# Reading a nanobody interface on a CheY-like receiver domain

The starting design is a nanobody that lays its CDR2, its CDR3 and several framework residues across the helices and adjoining loops of its target, a CheY-like response regulator receiver domain from Anaeromyxobacter.

Target sequence: MDAPAPHRILVVDDNEILRTLLAQALESGGYVALAADSAESALDVARFDPPDLCVVDEVMPGMRGSDLIRVFRASPDPRLRTMPIIGLSGVAGADRALLEAGADVAIRKPFAEGPLLELVGRWLARVPGPTLVHG

Starting nanobody: QWQLVESGGGLVQAGGSLRLSCTASGFTVEIFLMAWYRQTAGNEREWVAFIISDGYTIYAKSVKGRFTISRDNAKNTVYLQMNSLKPEDTAVYYCATIARAPGNSEWVAYWGQGTPVTVSS

Predicted structure:
């Protein structure tokens, strides 16, 4: 009868069109998308509604995706410190910056929805996720 | 050996102001991400403000517009100017940096010992 609560995925990208497309792709895969347009907004969202996984673009005004990743990895909250992080890269140097900051994987833009959802699913499977069943 | 030493905490009336200082030794604050966190009893430390190497600053929603993080590179010191203080700002304030030590692949936080701030109503 009851399904486990869907995983919550934080999407961080200052580009409104890409952020919307990412959120729609994740929702089509059965996830709850939490959207942030900046590192500041992402930190606020993560504090009040801790996500299970984060998808973050490197190139943003002000604090870059790699800066945000470093903050998560050094977070006093172990949920944020250990959560899977997928970096998005528009250029080759950006993927190295994301990985060096502690992203688990970096993928190039543009990307297809299917491969993104497969990657999200794979990295979520590495996090212990209880299944709640009402009997 | 990397050290962070906070100072400037104390007792202040609501509506008042206080400036915290964090002096670093063993590394240069200009190069690293520097942060203020705070901790109330029974809770995890929560972020308050960051300043990154190029000088860009961000703030937690609860303090934005009231608190200002800044850096004096000549003194190797980071400040937190806290204005319009509220009783809810009562906490131990920690200075932090996020860095990768030589030979270490992980990013870690280095913390000061904390400076207590009490805001009375």

All structures and binding changes here are computed, and none has been checked by experiment. Residues are numbered sequentially along each chain, not by an antibody scheme. Each trial edits the parent sequence, meaning the best design so far.

## 1. Ala109Met

Ala109 in the binder's CDR3 only grazes the target's Ala74. What does a longer methionine do here? It is predicted to weaken binding greatly, and the parent sequence stays. The variant cannot be placed reliably on the target, so no contacts explain the loss.

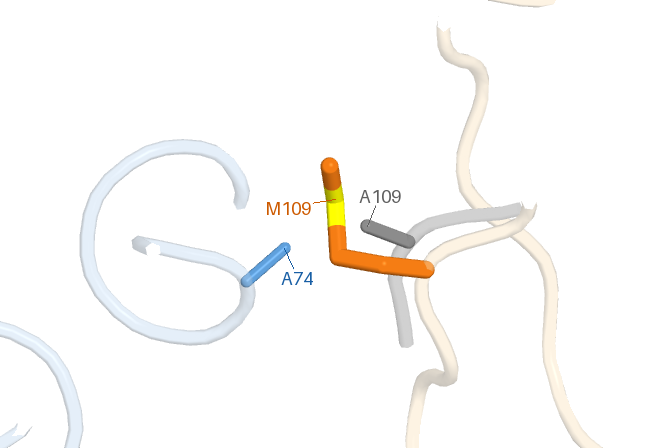
Ala109Met laid onto the parent pose, with the old side chain gray, the new one orange and target Ala74 blue. Only one of the repeated predictions is pictured each time, with dashes for its possible hydrogen bonds; the text goes by what most predictions agree on, which may be fewer bonds.

## 2. Phe50Tyr

Phe50 in CDR2 rests on the target's Leu43, Met63 and Val71. How does tyrosine, which adds one hydroxyl, compare? The edit is computed to be highly unfavorable and is dropped. Its pose is uncertain, but burying a polar group in this greasy patch would plausibly be costly.

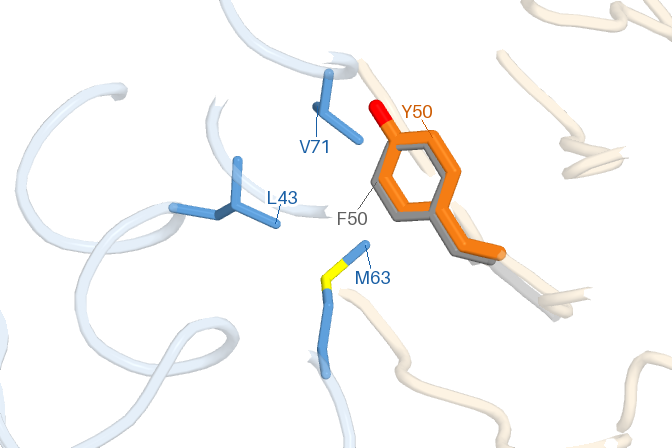
Phe50Tyr beside target Leu43, Met63 and Val71.

## 3. Tyr59Arg

Tyr59 in CDR2 hydrogen-bonds through its backbone to the target's Glu40. What if it becomes a positively charged arginine? The variant is a far poorer predicted binder and is set aside. No dependable pose emerges. Arginine has the same backbone, so the tyrosine ring may matter for holding that backbone in place.

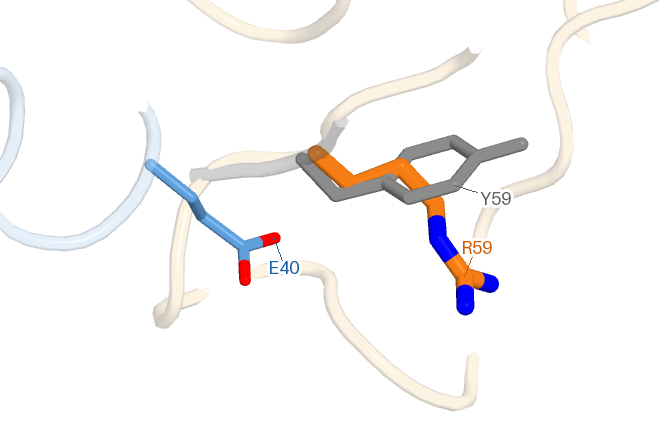
Tyr59Arg overlaid on the parent pose near target Glu40.

## 4. Tyr56Gly + Ala109Gln

Binder Tyr56 in CDR2 lies against target Gly62, while binder Ala109 skims target Ala74. What follows from glycine at the first and glutamine at the second? The pair is predicted to diminish binding sharply, and neither edit is kept. The complex is poorly defined. Losing a ring that covers exposed target backbone could contribute, though the two effects cannot be separated.

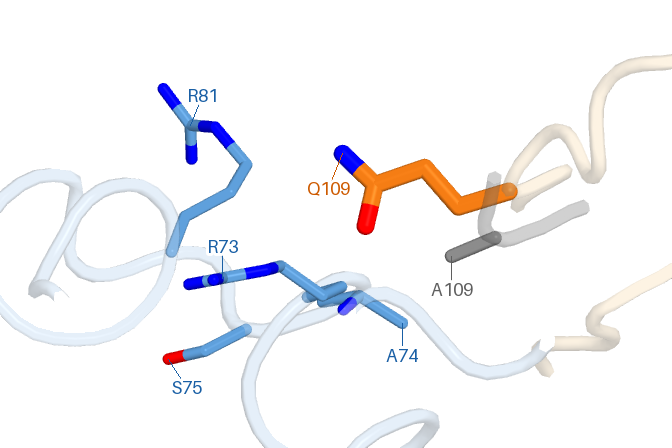
Ala109Gln with target Arg73, Ala74, Ser75 and Arg81.

## 5. Ile52Ser + Ala109Thr

Ile52 in CDR2 contacts target Met63, and binder Ala109 sits at the edge of target Ala74. How do two small hydroxyl-bearing residues fare? This is expected to be a much weaker binder, so the parent sequence stands. With no trustworthy pose, lost hydrophobic cover for Met63 is only one possible cause.

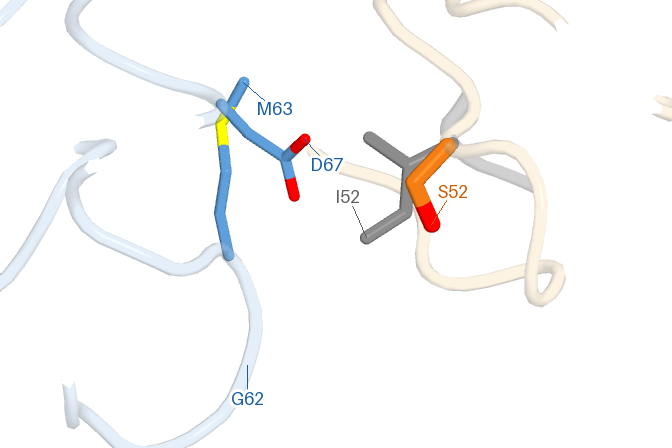
Ile52Ser with target Gly62, Met63 and Asp67.

## 6. Tyr59Trp + Ala109Tyr

Binder Tyr59 makes the backbone bond to target Glu40, and binder Ala109 brushes target Ala74. What happens when both grow, to tryptophan and tyrosine? The combination is computed to be strongly unfavorable and is discarded. Its placement is unresolved, and either ring might be hard to accommodate.

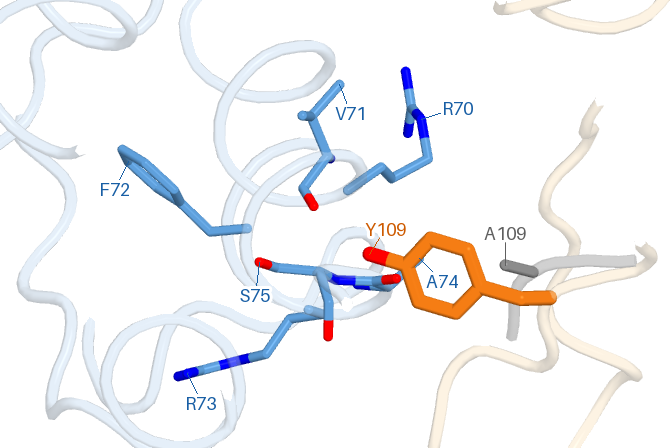
Ala109Tyr laid onto the parent pose beside target residues Arg70 through Ser75.

## 7. Tyr59Asn + Ile98Glu

Ile98 in CDR3 nestles against the target's Arg70, Val71 and Ala74. What comes of glutamate there, along with asparagine at binder Tyr59, the backbone partner of target Glu40? Together they are predicted to weaken binding severely and are left behind. No clear pose results. Burying a charge may cost more than nearby Arg70 can repay, but losing the tyrosine could also be responsible.

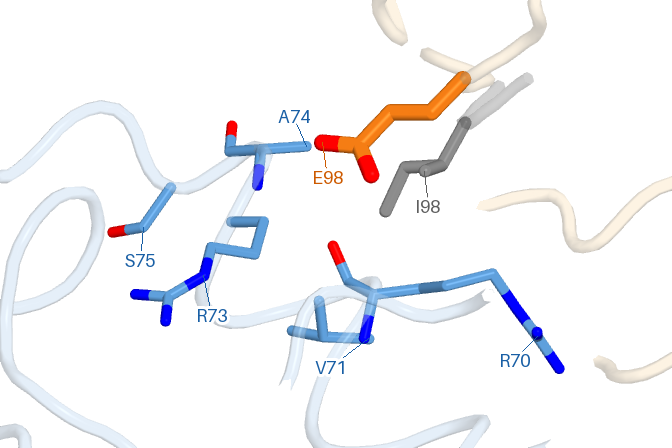
Ile98Glu overlaid on the parent pose near target Arg70, Val71, Arg73, Ala74 and Ser75.

## 8. Ile58Arg

Ile58 in CDR2 touches both Glu40 and Met63 of the target. How does arginine do between an acidic neighbor and a greasy one? It gives a far poorer predicted binder, and isoleucine stays. The new contacts are unknown, but snug nonpolar packing probably matters more here than a possible salt bridge.

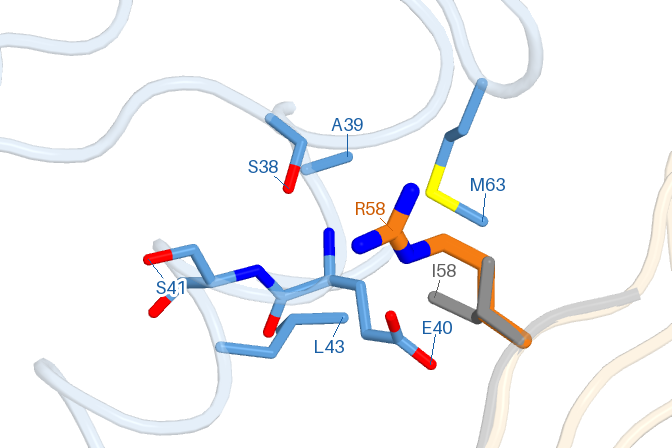
Ile58Arg laid onto the parent pose, with target residues including Glu40, Leu43 and Met63.

## 9. Tyr56Ser + Trp107Tyr

Trp107 in CDR3 leans on target Arg70 and Ala101 and hydrogen-bonds to the target backbone at Glu100 and Ala101. Binder Tyr56 covers target Gly62. What if both shrink, to tyrosine and serine respectively? The edits are predicted to diminish binding greatly and are not kept. The variant has no settled orientation, perhaps because aromatic surface is lost at two separate sites.

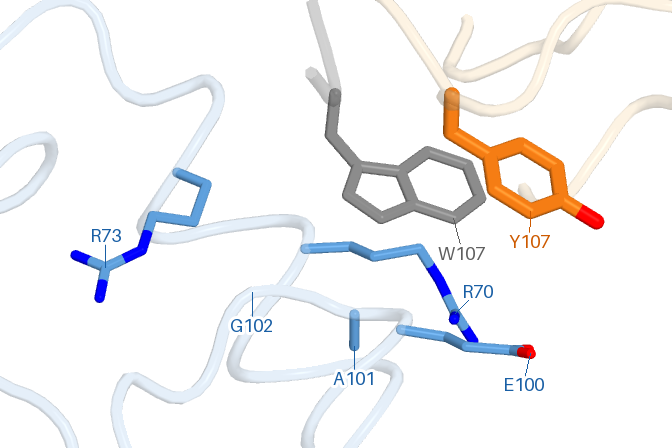
Trp107Tyr overlaid on the parent pose with target Arg70, Arg73, Glu100, Ala101 and Gly102.

## 10. Ile98Gln

Binder Ile98 meets target Arg70, Val71 and Ala74. What does a polar but uncharged glutamine do on its own? It is computed to be very unfavorable, leaving the parent sequence unchanged. Although no reliable pose shows why, this result and the earlier glutamate both fit a site that prefers a nonpolar side chain.

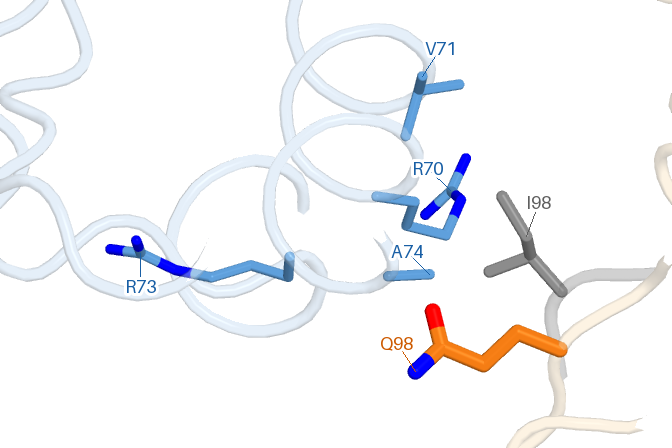
Ile98Gln laid onto the parent pose near target Arg70, Val71, Arg73 and Ala74.

## 11. Ile58Phe + Trp107Tyr

Binder Ile58 sits on target Glu40 and Met63, and binder Trp107 engages target Arg70, Glu100 and Ala101. How do phenylalanine and tyrosine serve in their places? The variant is expected to be a far weaker binder and is dropped. Its docking is uncertain. Shape may matter as well as chemical class, though neither edit is tested alone.

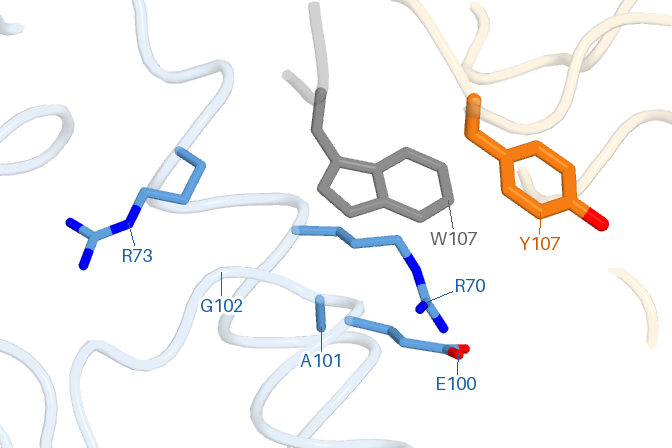
Trp107Tyr superimposed on the parent pose beside target Arg70, Arg73 and Glu100 through Gly102.

## 12. Phe50Tyr + Ala109Arg

Binder Phe50 covers target Leu43, Met63 and Val71, while binder Ala109 just reaches target Ala74. What results from pairing tyrosine at the first with arginine at the second? The pair is predicted to weaken binding heavily, and the parent sequence remains. No firm pose is found. Phe50Tyr gives a large loss alone, so this says little about the arginine.

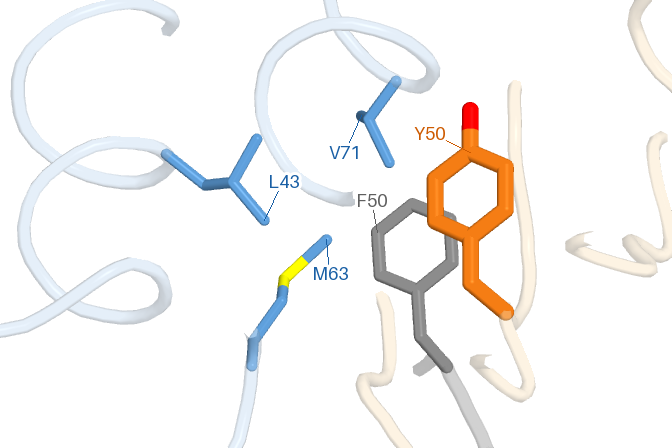
Phe50Tyr with target Leu43, Met63 and Val71.

## 13. Glu30Ser + Ile31Ser

Glu30 and Ile31 in CDR1 make no lasting contact with the target. What is the effect of turning both into serine? The pair is predicted to boost binding, and this variant becomes the parent sequence. Neither serine holds a target contact, so the interface does not explain the gain. An indirect effect on loop shape or overall charge is possible.

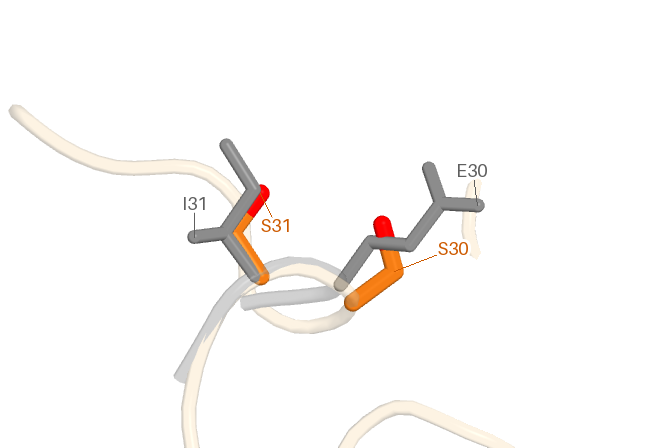
Glu30Ser + Ile31Ser, with no target residue near enough to be drawn.

## 14. Leu33Ile + Ala109Met

Leu33 in CDR1 lightly touches target Met63 and Val71, and binder Ala109 grazes target Ala74. How do isoleucine and methionine fare on the serine-bearing parent sequence? They are predicted to strengthen binding, and both are carried forward. Ile33 now rests against target Asp67, and Met109 makes fuller contact with Ala74, which may account for the gain.

The same methionine is computed to be highly unfavorable in trial 1. Its effect therefore seems to depend on Ile33, the serines or both.

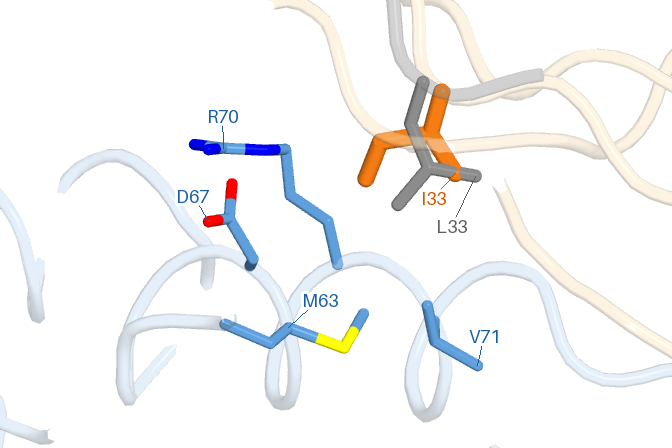
Leu33Ile with target Met63, Asp67, Arg70 and Val71.

## 15. Arg100Lys

The binder's Arg100 in CDR3 forms a salt bridge with the target's Glu100 and hydrogen-bonds to its backbone. What happens with lysine, which keeps the charge in a smaller group? The edit is computed to be favorable and is kept. Lys100 only brushes Glu100, so the contacts do not explain the improvement.

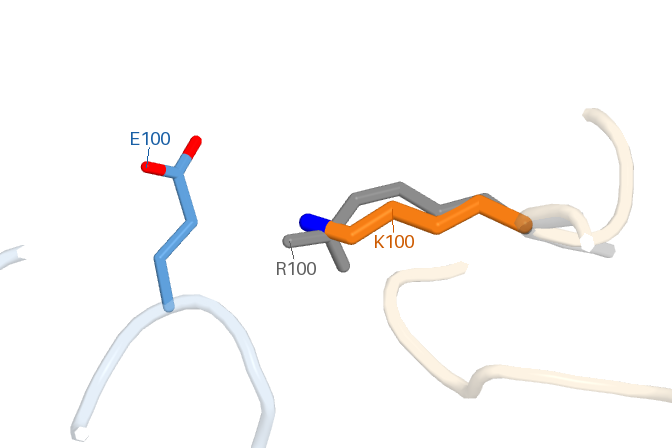
Arg100Lys in the binder beside target Glu100.

## The best design and what the target wants

The best design carries Glu30Ser + Ile31Ser + Leu33Ile + Arg100Lys + Ala109Met. It is expected to be a much stronger binder than the start, and its interface is modelled with confidence.

Final nanobody: QWQLVESGGGLVQAGGSLRLSCTASGFTVSSFIMAWYRQTAGNEREWVAFIISDGYTIYAKSVKGRFTISRDNAKNTVYLQMNSLKPEDTAVYYCATIAKAPGNSEWVMYWGQGTPVTVSS

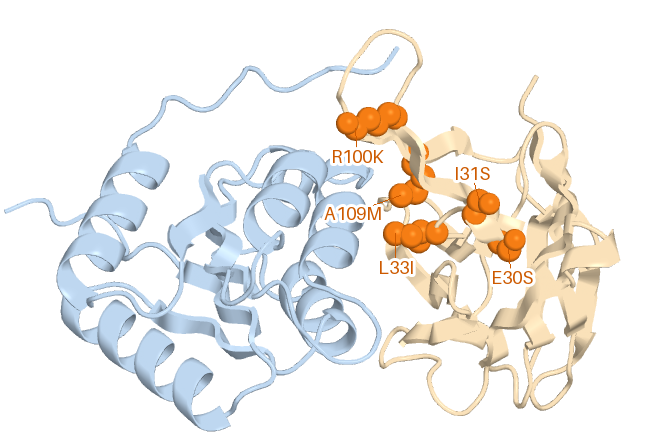
The whole final complex, with the target pale blue, the binder pale orange and side chains that differ from the start as orange spheres.

The predictions favor a nonpolar center: binder Trp47, Phe50, Ile52 and Ile58 over the target's Leu43, Met63 and Val71, with binder Ile98 against target Arg70, Val71 and Ala74. Aromatic binder residues surround it, with Tyr56 on target Gly62, Tyr37 and Trp111 on target Pro76, and Trp107 reaching target Arg70, Arg73, Glu100 and Ala101.

Polar contacts complete the modelled interface. Binder Lys64 and Glu46 form salt bridges with target Glu40 and Arg47, and the backbones of binder Tyr59 and Lys61 bond to target Glu40 and Asp44.

In the binder, the predictions favor serines at 30 and 31 as a pair, Ile33 together with Met109 on that background, and lysine over arginine at 100. They disfavor polar or charged replacements at 50, 58 and 98, and arginine at 59. Ile52, Tyr56 and Trp107 also look safest left alone, although that evidence comes only from paired edits.